User: The target is a PIN domain-containing protein.

Target sequence: MKLLLDTSFILELKKKNEMAIDALRRESEEAEDILVSSLTEYELLVGAYYLWLKKRDAGEKIWLDNLLTWLTVRELDERAIKRAAEIRAEALMEGVVLPDMDLLIAVTAEPPAKLLTFDEDHEKMKKLLEKKGVKVLFLNLKQS

Starting minibinder: SREFYERLREAIEALGRRRGRPRLAAAVVEKMEEVAESADDDDDDEDILILLFLSYVFSVVSAR

A model of the two together, with the target as the first chain:
Amino acid sequence: MKLLLDTSFILELKKKNEMAIDALRRESEEAEDILVSSLTEYELLVGAYYLWLKKRDAGEKIWLDNLLTWLTVRELDERAIKRAAEIRAEALMEGVVLPDMDLLIAVTAEPPAKLLTFDEDHEKMKKLLEKKGVKVLFLNLKQS
Amino acid sequence: SREFYERLREAIEALGRRRGRPRLAAAVVEKMEEVAESADDDDDDEDILILLFLSYVFSVVSAR
Repeated sequence: MKLLLDTSFILELKKKNEMAIDALRRESEEAEDILVSSLTEYELLVGAYYLWLKKRDAGEKIWLDNLLTWLTVRELDERAIKRAAEIRAEALMEGVVLPDMDLLIAVTAEPPAKLLTFDEDHEKMKKLLEKKGVKVLFLNLKQS
Repeated sequence: SREFYERLREAIEALGRRRGRPRLAAAVVEKMEEVAESADDDDDDEDILILLFLSYVFSVVSAR
């Protein structure tokens, strides 16, 4: 099983959140790989560059550079785009518009995969993702 | 801080035993202990500790 960490999960690890640390340790015991989407890298870079522009503080960029030395960044390939397009079309048939960034992040890993997230938007698309072999482990911050 | 280091150390050692990398776990814990023993105990220490923890986890899972 490949582990896919979304942007919210990375940010909670950065905050040293015990739920994120414990979940990562537990899920890593039998994981075959740990990935992030290039879209998560993009979102984290936006935050790092914004901090620099606003406060001349490089701290977020330095942290991110260190993290990415060790973490596999997966680009969206044609197969991932097709998985996302199918899921988005199925949701539209039900009158639901899924957020594109969350959906594209969630399909980045080749199935079978497990997405670790604190973002409710991923939990709300859970059943559609499971049809494509992506399990969602949603961690709720309000259960602290 | 010492409590955060201890929690991360336990996680690294357990994961090392589970995945068969106890020597790598011990090496990373030694580096973390040096950071935790620093006289400049502040948020920077915990930022370094969490990065060392993550580097271990990602390395031990992706080592193929």

Every structure and binding verdict here comes from computation, not measurement.

Is the mutant with binder replacements L15M, D47A, L51G and R64K predicted to strengthen or weaken binding?

Model: Predicted to weaken it greatly, so the start remains the incumbent. No reliable complex emerges. Originally, L15 rests against target S28 and E29, D47 forms a salt bridge with target K16, L51 meets target W63 and N66, and R64 only grazes the surface. Removing a charge and putting glycine in a helix could both be costly, but their effects cannot be separated.

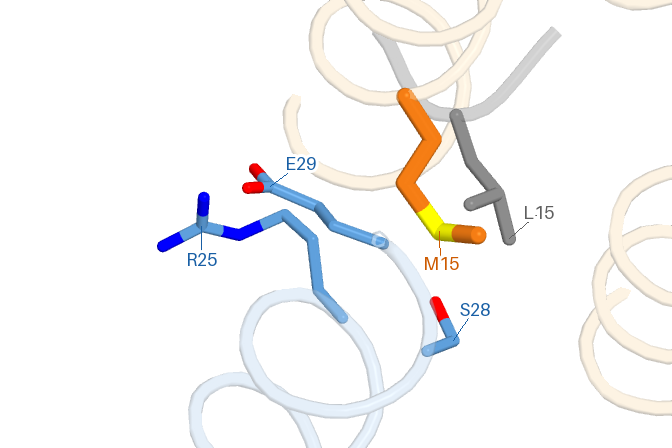
Binder L15M beside target R25, S28 and E29, with the old side chain gray, the new one orange and target residues blue. Each close-up shows one of several predicted models, with close polar atoms joined by dashes; the text follows the consensus of the predictions, so the two can differ.

User: Is F53M likely to gain or lose affinity?

Model: Likely to lose a great deal. In the binder's third helix, methionine still reaches target I21 as phenylalanine did, but binder I50 loses touch with target K16. The rigid ring may brace this patch better than a flexible chain.

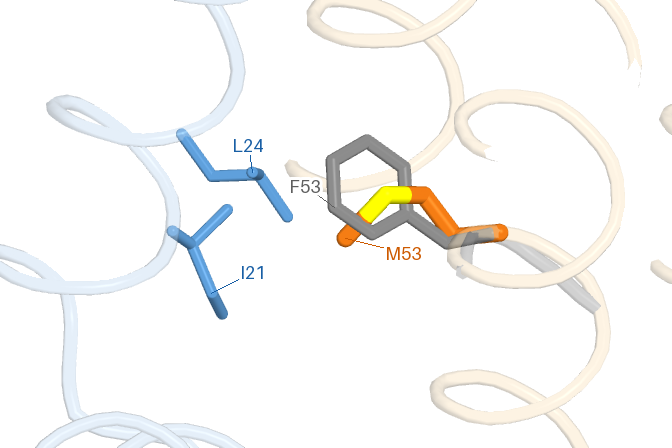
Binder F53M with target I21 and L24.

User: Where does F58T stand relative to the incumbent?

Model: About level in predicted binding, so it is not kept. F58 lies against hydrophobic target residues L5, I34, L67, W70 and L71, whereas threonine only brushes W70 and L71. Binder I50 and L54 also lose contacts, while V61 gains target E32. The contacts do not explain why so much lost packing costs so little.

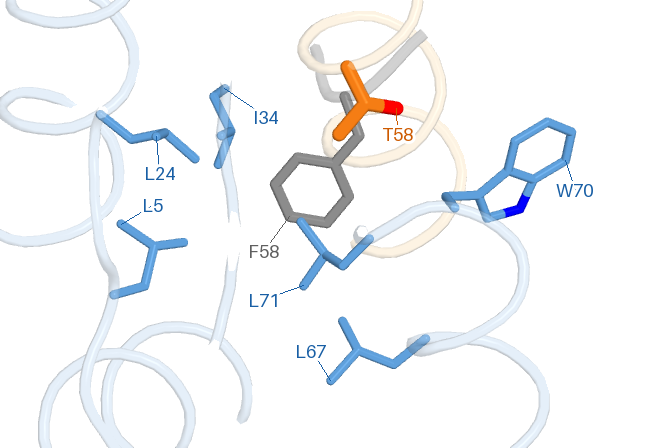
Binder F58T with target L5, L24, I34, L67, W70 and L71.

User: Are E46D, L51R, L54A and S55P together likely to hurt the interaction?

Model: Yes, they likely hurt it badly, and the mutant has no dependable placement. These third-helix positions originally touch the target at K16, the W63/N66 pair, L13 and W70, respectively. Proline may break the helix, and losing both leucines strips away hydrophobic surface, though no single cause is isolated.

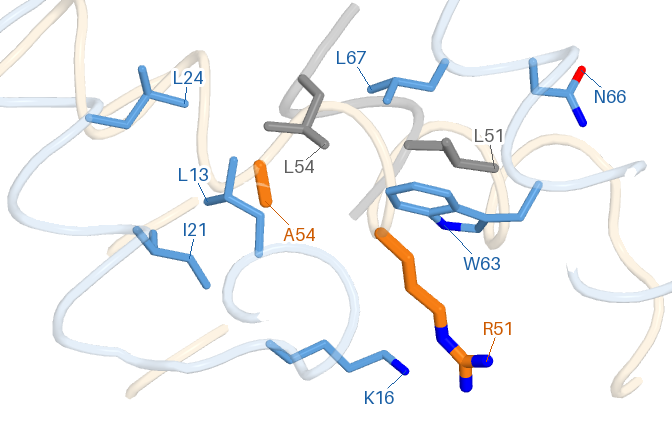
Binder L51R and L54A, overlaid on the incumbent's pose, near target L13, W63, N66 and L67.

User: Judge A11L: does binding drop?

Model: No, predicted binding holds steady, and the incumbent stays. Alanine and leucine both sit against target R25 from the first helix. There seems to be room for the larger side chain, but it finds no new partner.

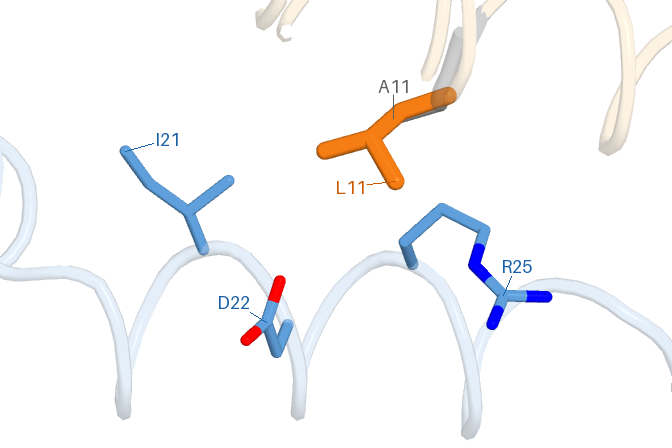
Binder A11L with target I21, D22 and R25.

User: Is I50F predicted to strengthen or weaken binding?

Model: Predicted to weaken it sharply. The ring keeps isoleucine's contacts with target K16 and I21 and adds L13, while binder F58 gains target L24. However, binder F4, E46 and L51 lose target I21, K16 and W63, respectively. The extra bulk probably pushes its neighbors out of position.

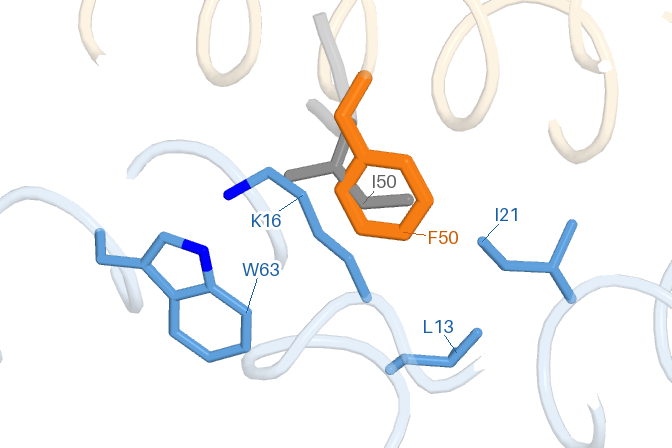
Binder I50F with target L13, K16, I21 and W63.

User: Is the R7E, L15R, R18K, L54R mutant likely to gain or lose affinity?

Model: Likely to lose heavily, with no convincing bound arrangement. In the incumbent, binder R7 and R18 form salt bridges with target E18 and E30, L15 meets target S28 and E29, and L54 meets target L13. R7E could turn attraction into repulsion, and L54R could bury a charge, but neither is tested alone.

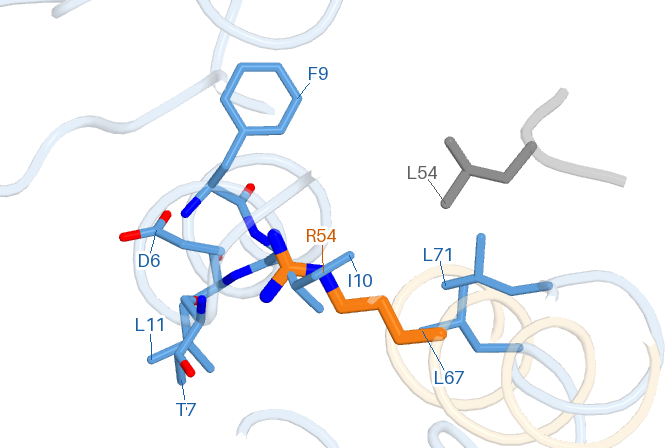
Binder L54R, overlaid on the incumbent's pose, near target F9, I10, L67 and L71.

User: Where does the E46D, S55D, F58W, S59I mutant stand?

Model: Roughly level with the incumbent in the predictions, so nothing carries forward. Binder D46 still touches target K16, and D55 still touches target W70. Tryptophan keeps only target L71 from the F58 patch, and I59 loses serine's faint contact with W70. Position 58 again appears tolerant, although the replacements might offset one another.

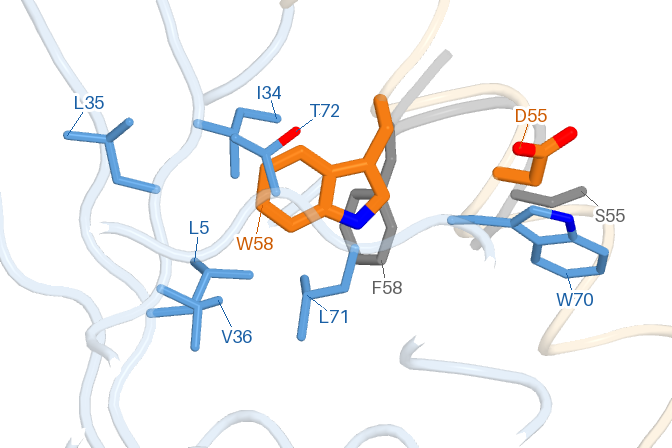
Binder F58W and S55D with target L5, I34, W70 and L71.

User: Are L8D, E46D, F58H and R64Q likely to hurt the interaction?

Model: Yes, likely severely, and the model cannot settle on a complex. Binder L8 originally contacts target I21, so aspartate brings charge to a hydrophobic site. That is a plausible culprit, since E46D appears in a tolerated mutant, F58 accepts other side chains and R64 is peripheral. Still, the blame is uncertain.

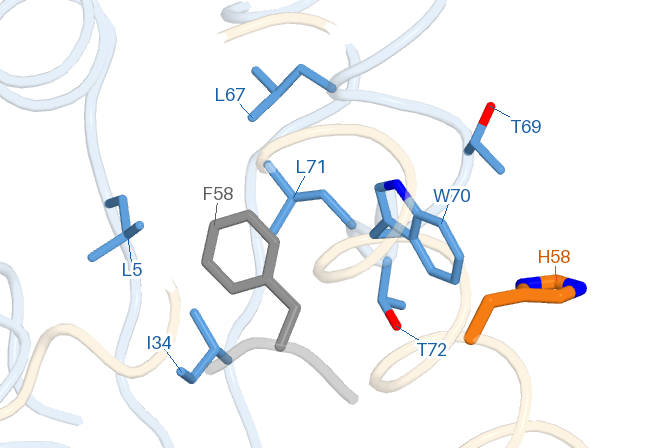
Binder F58H, overlaid on the incumbent's pose, near target L5, I34, L67, W70 and L71.

User: Judge R7E, L8E, L15V and F53L together: does binding drop?

Model: Yes, predicted binding drops steeply, leaving no trustworthy pose. The mutant reverses the charge facing target E18, shortens the side chain against target S28 and E29, and alters binder L8 and F53, which both cover target I21. Any of these could contribute.

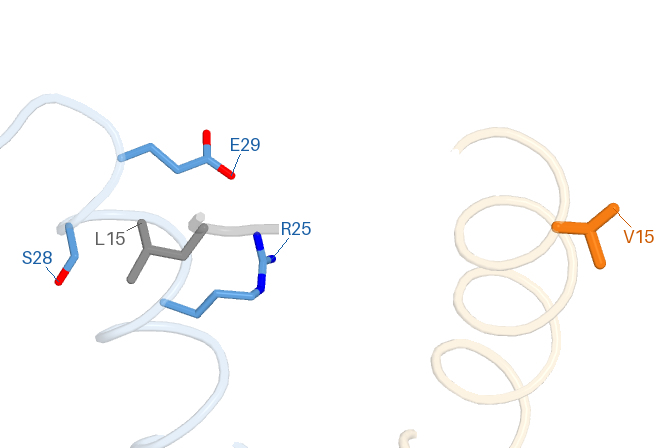
Binder L15V, overlaid on the incumbent's pose, near target R25, S28 and E29.

User: Is the R19A, D43E, I50W, S59D mutant predicted to strengthen or weaken binding?

Model: Predicted to weaken it greatly, and its placement is unresolved. Binder R19 hydrogen-bonds to the backbone of target S28, E29 and A31, which alanine's side chain cannot do. Tryptophan at 50 may crowd target K16 and I21, as phenylalanine seems to. Binder D43 and S59 make only glancing contact, so they are less obvious suspects.

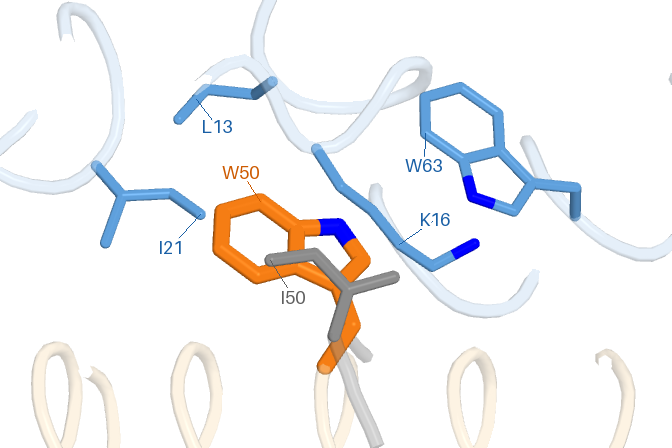
Binder I50W with target L13, K16, I21 and W63.

User: Is V61Y likely to gain or lose affinity?

Model: Likely to lose much of it. Tyrosine retains valine's contacts with target S28, A31, D33 and I34 and adds a hydrogen bond to the S28 backbone. Binder R19 loses its own bond to that backbone, so the large ring may be displacing a better partner.

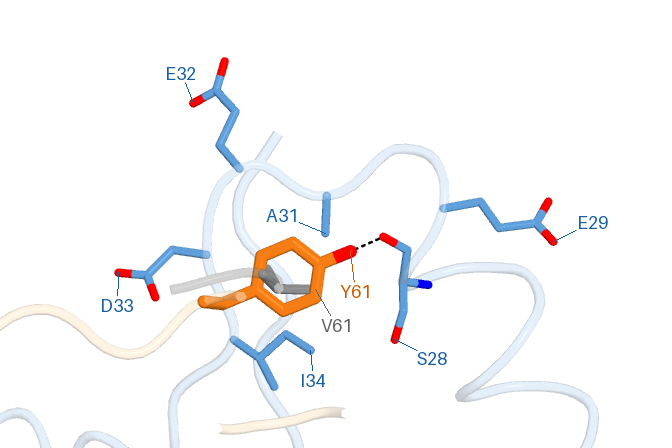
Binder V61Y with target S28, A31, D33 and I34.

User: Where does S55A stand against the incumbent?

Model: Ahead in predicted binding, and it becomes the new incumbent. Serine and alanine both lie against target W70, so the contacts do not explain the gain. Alanine's preference for helices may help. Polarity alone is a doubtful explanation, since aspartate is tolerated here in an earlier combination.

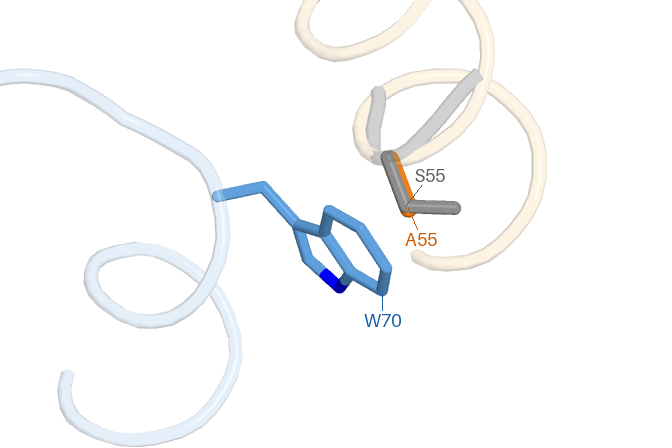
Binder S55A with target W70.

User: Is L8E likely to hurt the interaction?

Model: Yes, it likely hurts a lot, and no credible complex remains. Leucine sits against target I21, where a charged side chain is probably hard to accommodate, and it may also support the binder's own fold. This suggests that an acid at position 8 could suffice to explain the earlier losses involving L8D and L8E.

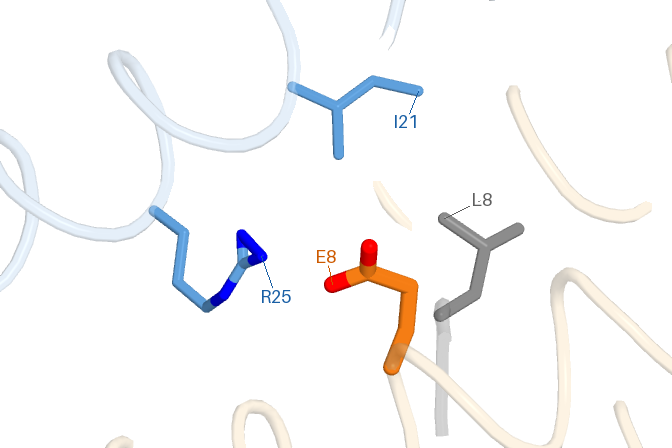
Binder L8E with target I21 and R25.

User: Judge R7H, A14K, I50A and L54M together: does binding drop?

Model: Yes, predicted binding falls a long way, without a well-defined pose. The replacements remove the arginine paired with target E18, put a positive charge near target R25, shrink the side chain covering target K16 and I21, and change the one against target L13. Their individual costs are unknown.

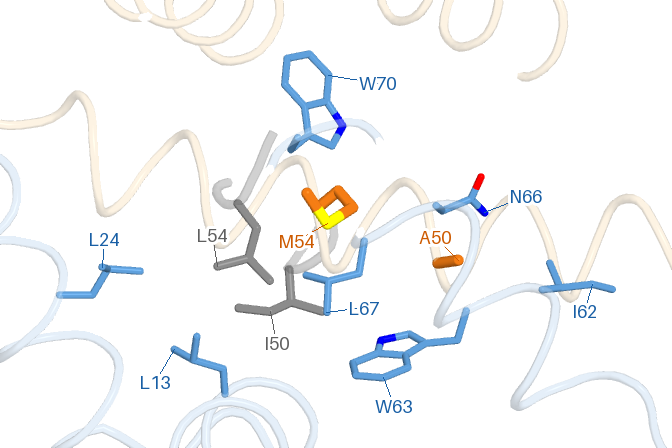
Binder L54M and I50A with target L13, L24, W63 and L67.

User: Is the A11L, A36L, I50L, L51M mutant predicted to strengthen or weaken binding?

Model: Predicted to strengthen it, and all four replacements join S55A in the incumbent. Binder L50 keeps target I21 and trades K16 for K14. M51 keeps target W63 and N66 and extends to L67. L11 stays against target R25, while L36, in the second helix, has no lasting target contact.

Elsewhere, binder L15 gains target R25 and F58 gains target L24, while R7 and L8 lose their packing against target E18 and I21. A better hydrophobic fit at 50 and 51 is plausible, as A11L alone changes little, but no replacement can take the credit.

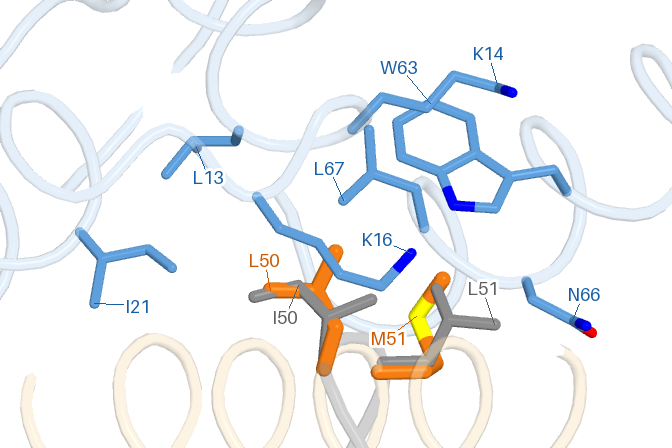
Binder I50L and L51M with target K14, K16, I21, W63, N66 and L67.

User: Is the F4Y, R18N, R19K, L50I mutant likely to gain or lose affinity?

Model: Likely to lose affinity, so it is set aside. Binder Y4 keeps target K16 but loses I21. N18 still touches target E29 but, being neutral, gives up the salt bridges to E29 and E30. K19 preserves arginine's backbone hydrogen bonds, I50 returns from target K14 to K16, and binder S62 gains a hydrogen bond to target D33. The lost charge pairing may matter, though it is not isolated.

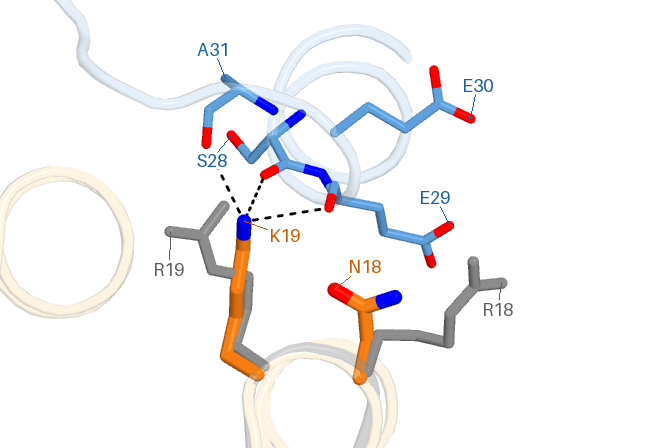
Binder R19K and R18N with target S28, E29, E30 and A31.

User: Which design is best overall?

Model: The one carrying A11L, A36L, I50L, L51M and S55A, predicted to bind far better than the start.

Final sequence: SREFYERLRELIEALGRRRGRPRLAAAVVEKMEEVLESADDDDDDEDILLMLFLAYVFSVVSAR

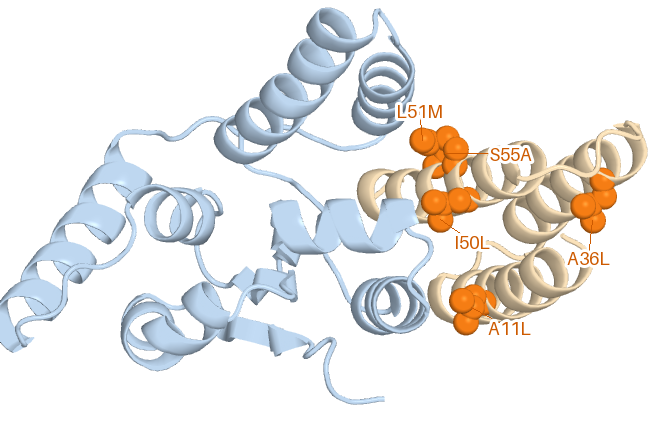
The final complex, with the target pale blue, the binder pale orange and side chains that differ from the start as orange spheres.

User: What does this target want from a binder?

Model: The predictions favor well-fitted hydrophobic side chains along the third helix: leucine at 50 and phenylalanine at 53 against target I21, methionine at 51 by target W63 and L67, alanine at 55 against target W70, and compact valine at 61. Binder L54 and V57 cover target L13 and L24. F58 touches a broad patch yet tolerates change.

On the first helix, they favor keeping F4, L8 and L15 hydrophobic. Charged partners border the interface: binder R18 pairs with target E29 and E30, R19 bonds to the nearby target backbone, and D47 pairs with target K16. Support for these, as for the choices at 50 and 51, comes from combined replacements.

The clearest things to avoid are an acid at 8, methionine in place of F53, and aromatic bulk at 50 or 61, where new contacts come at the expense of existing ones and predicted binding falls.